# Binding a basic patch and a pair of tyrosines on Prophage PssSM-03

This site on Prophage PssSM-03, from Pseudomonadaceae, posed two chemical problems at once. One helical stretch carried arginines, histidines and a threonine, polar groups that are costly to bury without partners. Another offered proline, valine, leucine and two tyrosines, a largely hydrophobic surface that still had hydroxyls to satisfy. The starting minibinder faced both with four strands and their loops.

Target sequence: MTAEFDIALFLRPVLKGAHATQQRHIRQAERMHEVIRERWGCATPWFWREKHVRWFLEHYLRCSAPVTIYYYELTAGLIRRRKAKVVVA

Starting binder: MSPEKLIKEVMEEIKKEVGIEVEDGDQPPDLIELANKKTGRLLSLIYLKDRKRIYIPVLDKNDKILELKVVSENVSKEELLKKAREMVKVFKQ

Here is the predicted structure of the unmutated complex.
């Protein structure tokens, strides 16, 4: 089986809070990864641009409850923070 | 009283009276969340300022909304506490 991208490992530097809360962020990020990959072909979140995240939140989730969208907005924020972390030697 | 302070105060009262093991979640000021360590269910109070509402969802371990109540941002502490107590029954299962 081809290795899948490890979303939990990707998010680890920015995950905080209770275990259940961290697991929710991981599951939501996994769902975002699956959906965006299927729609756009992005192999990992490193390839995501704002258009991909905005499409997911505004179009893919357009019929979802406001609280569901809010939770995904929090997860998207975590992903943005993770991607913005730059290791400079 | 701001809605952020209101949801915090109500959830502190809920936490004192809930009779199961719980875990605090990561809590930005507009979200207060408890986790049922046994079942993975989540009980939250969420203030959505743009909608002028406080949302009271219970989620299962797979993030499905099991039940949801919605109240005005102008809700009294007494009424919000009453609604949250009703949701505790679902949260504890």
């Amino acid at each position: 089986m081809t290795a899948e991208f490890d979303i939990a490992l990707f998010l680890r530097p920015v995950l905080k809070g209770a275990h259940a809360t961290q697991q929710r962020h991981i599951r939501q990020a996994e769902r975002m990864h699956e959906v965006i990959r299927e729609r756009w072909g992005c192999a990992t979140p490193w390839f995501w641009r704002e258009k991909h995240v905005r499409w997911f939140l505004e179009h893919y989730l357009r019929c979802s409850a406001p609280v569901t969208i809010y939770y995904y907005e929090l997860t998207a924020g975590l992903i943005r923070r993770r991607k913005a972390k730059v290791v400079v030697a | 009283m701001s809605p952020e302070k209101l949801i915090k105060e109500v959830m502190e009262e809920i936490k004192k009276e809930v009779g199961i093991e719980v875990e605090d979640g990561d809590q930005p000021p507009d979200l207060i969340e408890l986790a049922n360590k046994k079942t993975g269910r989540l009980l939250s109070l969420i203030y959505l300022k743009d909608r002028k509402r406080i949302y009271i969802p219970v989620l299962d371990k797979n993030d499905k909304i099991l039940e949801l109540k919605v109240v005005s941002e102008n809700v009294s502490k007494e009424e919000l506490l009453k609604k949250a107590r009703e949701m505790v029954k679902v949260f504890k299962q």

Nothing was measured in the lab: the structures were predicted, and each effect was judged from the computed interface. All edits were made in the binder, and each mutant was compared with its parent, the best design up to that point.

## 1. G25->R and L48->Y

The mutant combining G25->R and L48->Y ranked far worse than the starting design. Binder G25 had grazed target A18 and T21, while L48 had rested against target P66 and Y70. Both replacements added bulk, so crowding was plausible, but no reliable pose emerged to show it.

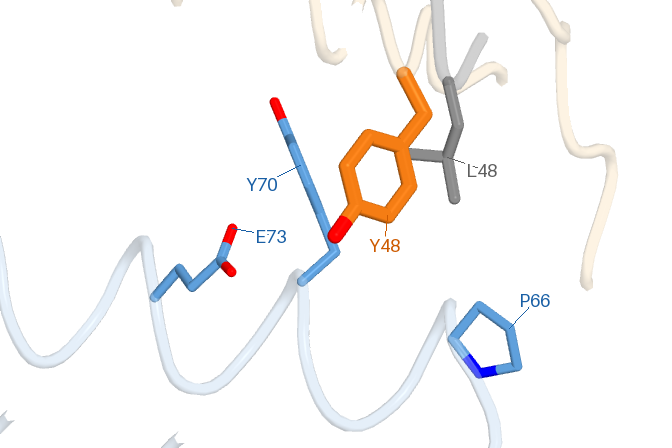
L48->Y near target P66, Y70 and E73, with the old side chain in gray, the new one in orange and target residues in blue. Only one of the repeated predictions is pictured each time, with dashes for its possible hydrogen bonds; the text counts only contacts that most of the models share.

## 2. E23->S and R51->S

Together, E23->S and R51->S were predicted to weaken binding. Binder E23 had lain against target A18 and hydrogen-bonded to the backbone of target H19, whereas serine only brushed A18. S51 lost the arginine's contact with target P66. The short side chains apparently lacked the reach, and a new contact between binder L31 and target Y71 did not compensate.

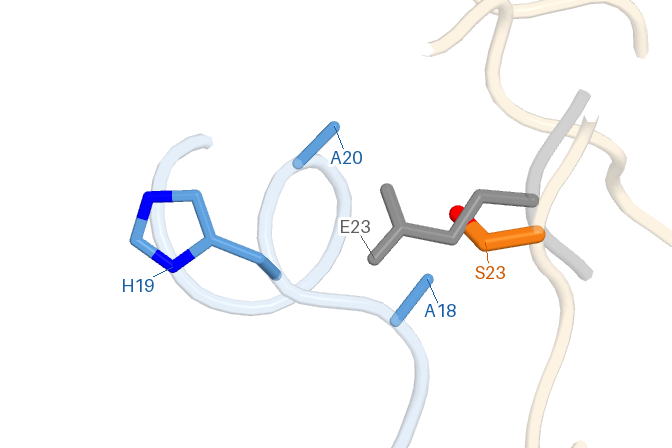
E23->S beside target A18, H19 and A20.

## 3. E23->I and E33->N

The predicted effect of E23->I with E33->N was strongly negative, and the complex could not be modelled with confidence. In the parent, E33 had hydrogen-bonded to target T21 and formed a salt bridge with target R24. Shorter, neutral asparagine could not supply that charge, and isoleucine had no polar side chain to offer target H19. Either loss could have mattered.

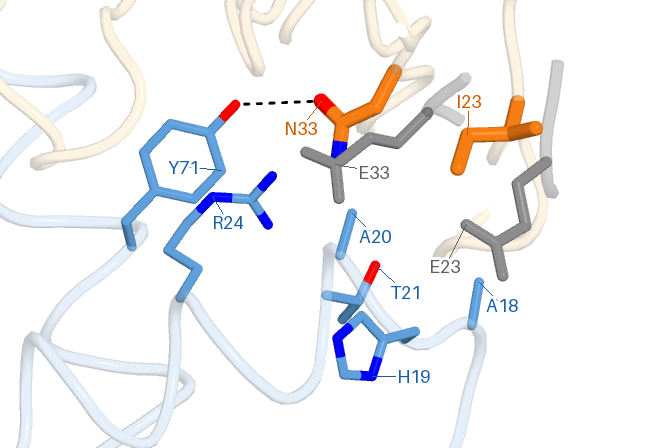
E33->N and E23->I with target A18, H19, A20, T21, R24 and Y71.

## 4. P28->R and D30->L

With P28->R and D30->L, the mutant ranked far better and became the parent. Binder P28 had skimmed target Y70, and arginine instead reached lightly toward target L74 and L78. L30 gave up the aspartate's hydrogen bond and close packing with target Y70. Elsewhere, binder L31 settled against target Y71, and E23 lost its bond to target H19.

These contacts did not readily explain so large a gain. Removing a proline may have relaxed the first strand, but neither edit was tested alone.

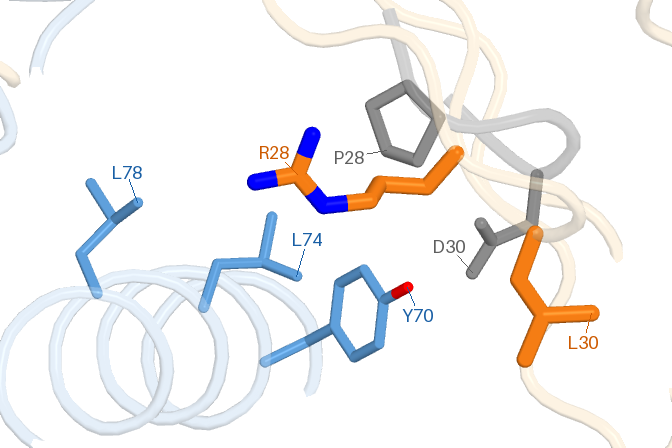
P28->R and D30->L near target Y70, L74 and L78.

## 5. E23->M and L59->M

Adding E23->M and L59->M gave a mutant that ranked worse than the new parent. The methionines kept the existing partners, target A18 for position 23 and target Y71 for position 59, and binder R28 gained packing against target L74. The contacts left the decline unexplained, though lost charge or added flexibility could have contributed.

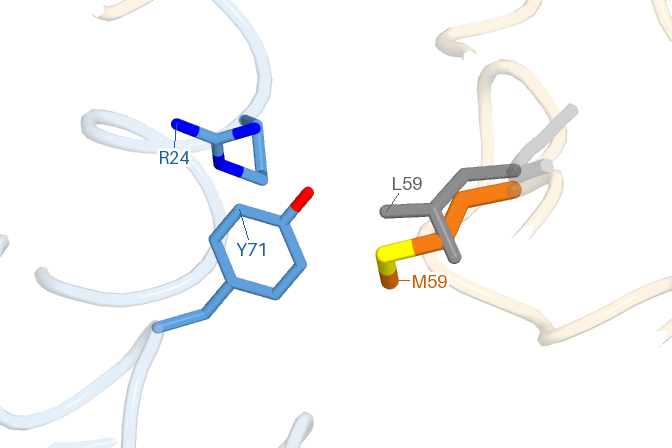
L59->M beside target R24 and Y71.

## 6. R28->Y and A35->F

R28->Y with A35->F was predicted to weaken binding greatly. Both rings found partners: Y28 hydrogen-bonded to target H25 and leaned on target L74, while F35 covered target A20. However, binder D26 lost its salt bridge to target R24 and its hydrogen bond to H25, and binder L42 came off A20. The newcomers seemed to displace established interactions.

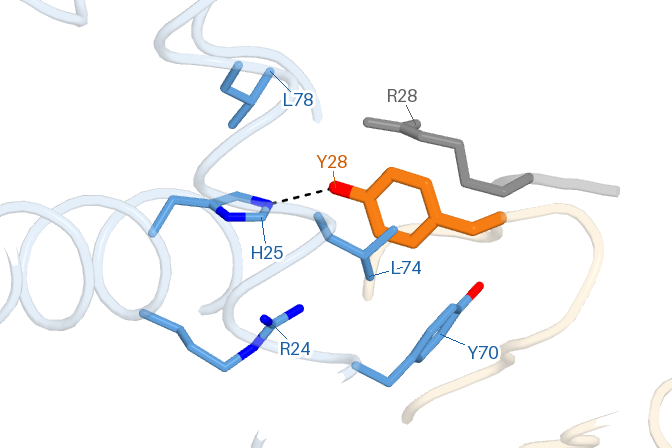
R28->Y among target R24, H25, Y70, L74 and L78.

## 7. L30->I and Y55->I

The pair L30->I and Y55->I ranked far worse, and yielded no trustworthy pose. Binder L30 had made only glancing contact with target Y70, while Y55, on the fourth strand, had lain against target V67. Isoleucine preserved hydrophobic character at both positions, so shape was the likelier problem, although the two edits could not be separated.

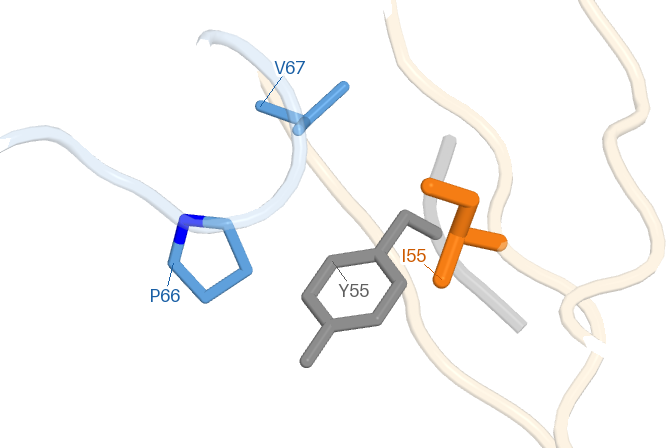
Y55->I next to target P66 and V67.

## 8. D26->T and D63->S

For D26->T and D63->S, the predicted effect was negative. Binder D26 had touched target T21, paired with R24 and hydrogen-bonded to H25; threonine held none of these, although binder Q27 took over T21 and H25. S63 stayed against target R24 but lost the salt bridge to target R27. The backbone bond between binder D24 and target A18 also disappeared. Neutral groups were probably poor substitutes for carboxylates opposite two arginines.

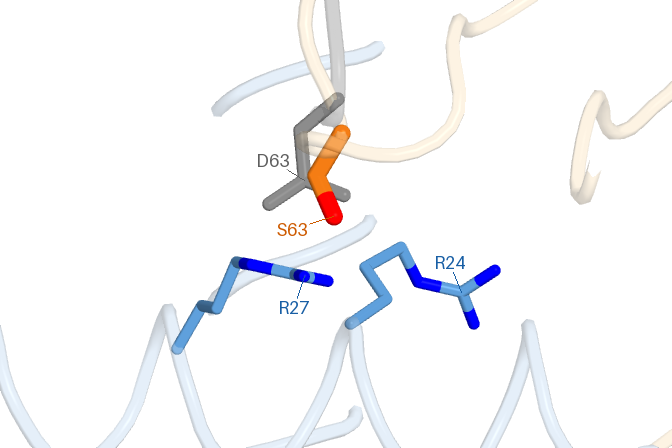
D63->S with target R24 and R27.

## 9. D26->Y and P57->I

This mutant, carrying D26->Y and P57->I, ranked far worse. Y26 kept a hydrogen bond to target H25 and spread over target T21, H25 and L74, but could not form the salt bridge with target R24. I57 reached target V67, while binder L31 left target Y71. The added hydrophobic contact apparently did not repay those losses, and replacing the proline may also have altered the fourth strand.

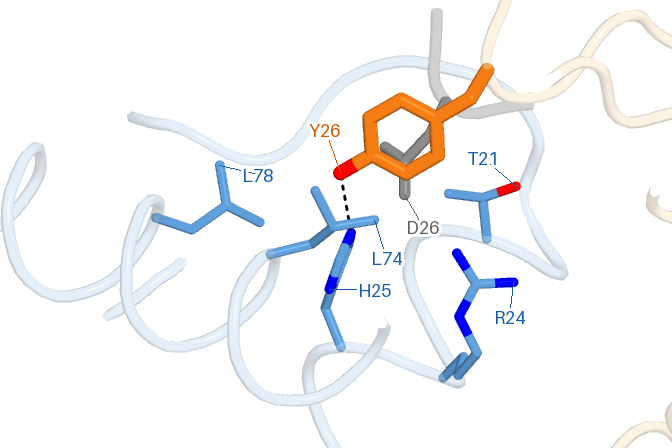
D26->Y among target T21, R24, H25, L74 and L78.

## 10. D26->E and I46->T

Binding was predicted to weaken with D26->E and I46->T. Glutamate preserved the links to target R24 and H25, adding a backbone hydrogen bond with target T21 and contact with L74. On the third strand, binder I46 had spanned target V67, Y70 and Y71, but threonine missed Y71. Although binder E33 picked up that tyrosine, a smaller, polar residue in the hydrophobic patch seemed the likelier cost.

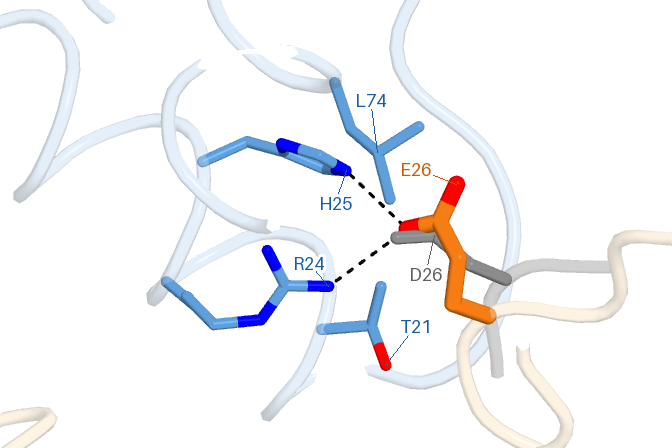
D26->E near target T21, R24, H25 and L74.

## 11. L42->H and Y55->I

L42->H and Y55->I had a large negative predicted effect. Histidine kept the leucine's contact with target A20 and hydrogen-bonded to target T21, while binder E33 lost its own bond to that threonine. I55 still met target V67, but binder I46 lost V67 and L48 lost target P66. Both mutants containing Y55->I had fared badly, hinting that tyrosine helped seat its neighbours, though neither isolated it.

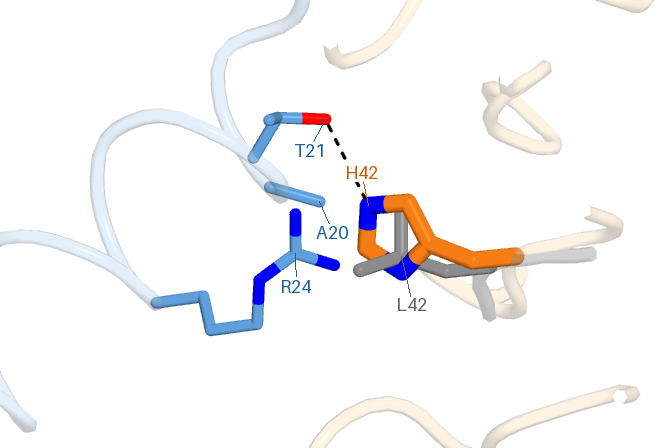
L42->H beside target A20, T21 and R24.

## 12. E23->S and L59->K

Combining E23->S with L59->K produced a mutant that ranked far worse. No dependable pose was found, leaving only the parent's contacts as a guide. There, binder E23 lay on target A18 and L59 on target Y71. Lysine would have brought a positive charge to a hydrophobic contact on an already basic site, a plausible penalty on top of shortening residue 23.

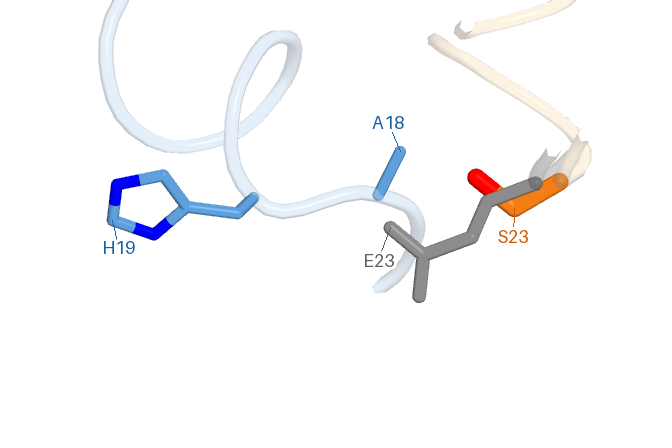
E23->S near target A18 and H19, with the mutant laid onto the parent's pose.

## 13. G40->L and S44->D

G40->L and S44->D were predicted to weaken binding sharply, and the binder's placement was uncertain. Binder G40 had just reached target A20, and S44 had hydrogen-bonded to target Y71. Both small residues sat on the third strand, where there may have been little room for a leucine or too little water for a carboxylate.

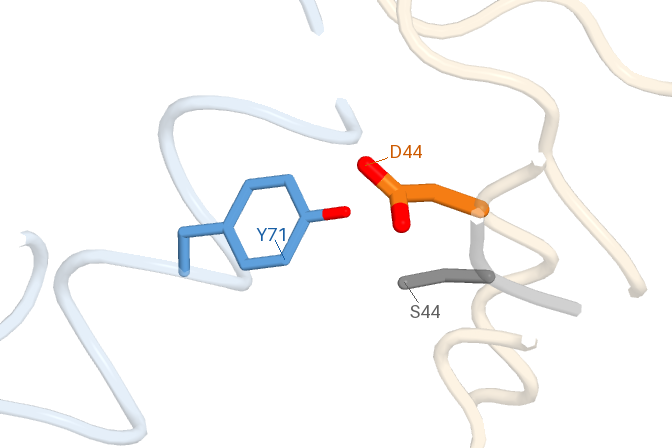
S44->D beside target Y71, with the mutant superimposed on the parent's pose.

## 14. R28->A and Y55->W

With R28->A and Y55->W, the design ranked far worse. Alanine made only faint contact with target Y70 and L74. Tryptophan covered target P66 as well as V67, but binder I46 lost V67 and L48 lost P66. The same two contacts had vanished alongside isoleucine at 55 in mutant 11, suggesting that this corner was sensitive to shape. Losing the arginine may have added to the cost.

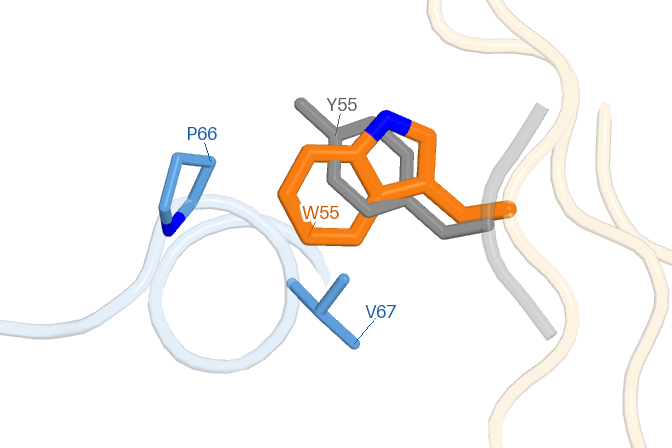
Y55->W next to target P66 and V67.

## 15. L42->I and R51->Y

The predicted effect of L42->I and R51->Y was strongly negative. I42 still met target A20 and Y51 still met target P66, so the edited residues' contacts offered little explanation. Elsewhere, binder R28 gained target L74, but the backbone hydrogen bond between binder D24 and target A18 was lost, perhaps reflecting a shift of the first strand.

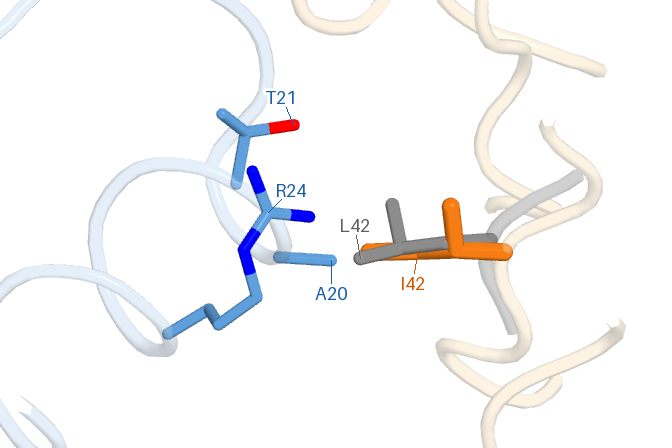
L42->I with target A20, T21 and R24.

## 16. L30->A and L48->V

The mutant bearing L30->A and L48->V ranked far worse. Alanine, like the leucine before it, hardly engaged target Y70. The clearer change was at 48, where leucine had bridged target P66 and Y70 and valine held neither, probably because it was too short. New contacts elsewhere, including binder L31 with target L74 and binder P57 with target V67, did not make up the difference.

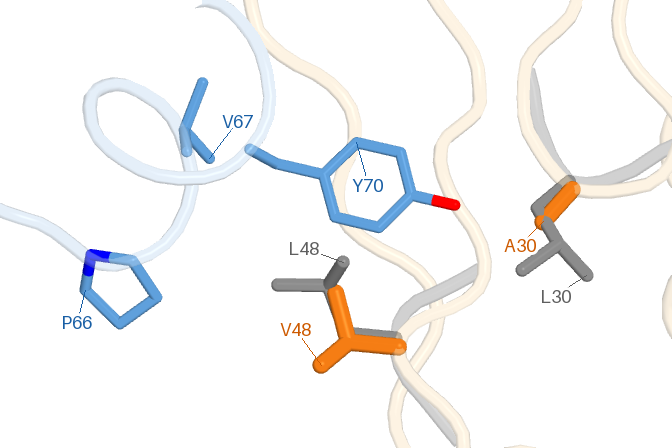
L48->V and L30->A near target P66, V67 and Y70.

## 17. Q27->Y and L48->I

Q27->Y plus L48->I was predicted to weaken binding substantially. Neither glutamine nor tyrosine at binder position 27 made lasting contact with the target, and I48 retained both target P66 and Y70. The contacts did not account for the result. Isoleucine's different branching or an indirect effect of the tyrosine remained possible.

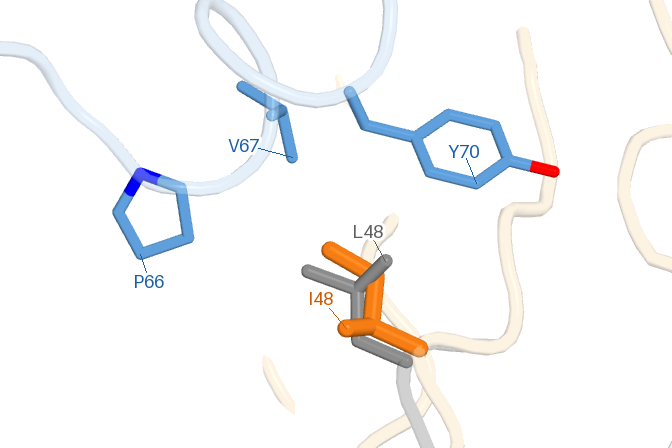
L48->I beside target P66, V67 and Y70.

## 18. L31->Y and L59->I

L31->Y together with L59->I ranked worse. Y31 kept target Y70 and Y71, extended to L74 and hydrogen-bonded to target R24, while I59 stayed on Y71. Meanwhile, binder D26 lost its bonds to target R24 and H25, and binder D63 came away from R24. The long, hydroxyl-tipped ring seemed to have intruded on the polar network.

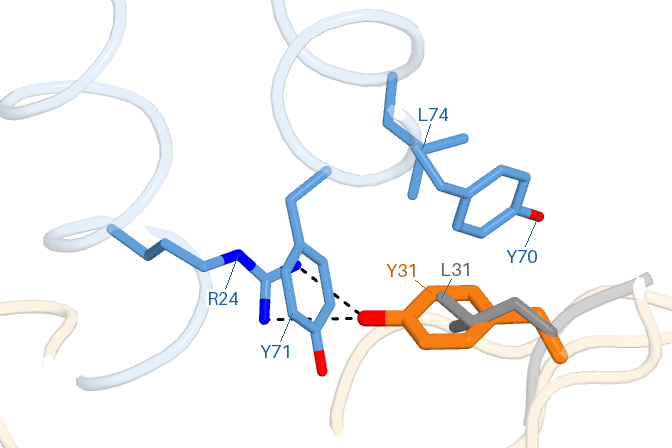
L31->Y among target R24, Y70, Y71 and L74.

## 19. L30->D and L31->M

L30->D with L31->M was predicted to strengthen binding, and both edits were kept. The restored aspartate regained its hydrogen bond and packing with target Y70. Methionine held target Y70 and Y71 as leucine had, and added target L74, against which binder D26 and R28 now also packed. Unlike tyrosine, the slender methionine reached L74 with the polar bonds of D26 intact. Either edit, or both, could have supplied the gain.

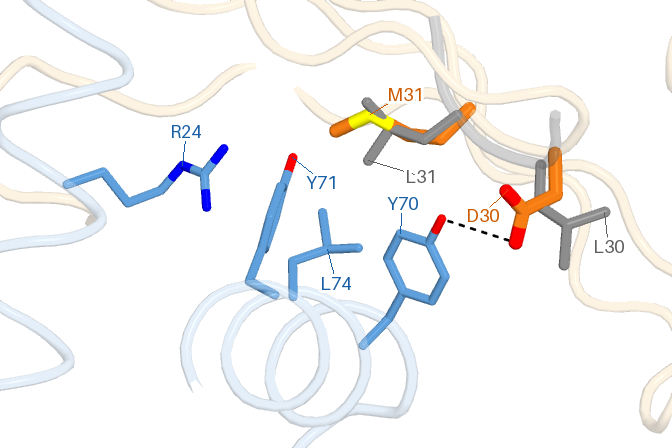
L31->M and L30->D with target R24, Y70, Y71 and L74.

## The best design and what the target favored

Mutant 19 was the best overall, ranking far better than the start, with a confidently predicted interface.

Final binder: MSPEKLIKEVMEEIKKEVGIEVEDGDQRPDMIELANKKTGRLLSLIYLKDRKRIYIPVLDKNDKILELKVVSENVSKEELLKKAREMVKVFKQ

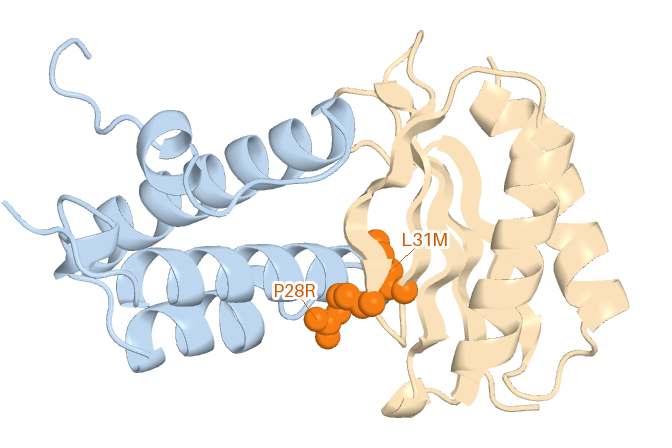
The whole final complex, with the target in pale blue, the binder in pale orange and side chains that differ from the start as orange spheres.

Because position 30 returned to aspartate, the net edits were P28->R and L31->M, so leucine at 30 was not needed for the overall gain. In this design, binder R28 also hydrogen-bonded to target Y70. Every mutant carried two edits, which left the preferences at single positions as inferences.

Opposite the basic helix, the predictions favored carboxylates: binder D26 for target R24 and H25, E33 for target T21 and R24, and D63 for target R27. Nearby, binder E23 and the backbone of D24 held target A18, and L42 covered target A20.

Over the hydrophobic helix, they favored closely fitted nonpolar side chains: binder M31 across target Y70, Y71 and L74, I46 across target V67 and both tyrosines, L48 on target P66 and Y70, and L59 on target Y71. Binder Y55 and R51 closed the end at target P66, while the small polar D30 and S44 gave each target tyrosine a hydrogen-bonding partner.

The predictions argued against neutralizing the acids facing the arginines, shortening or charging the hydrophobic contacts, and assuming that isoleucine could stand in for leucine. They also disfavored new aromatic rings, which often gained contacts while their neighbours lost them. Extra packing was favored only where the existing salt bridges and hydrophobic fit survived.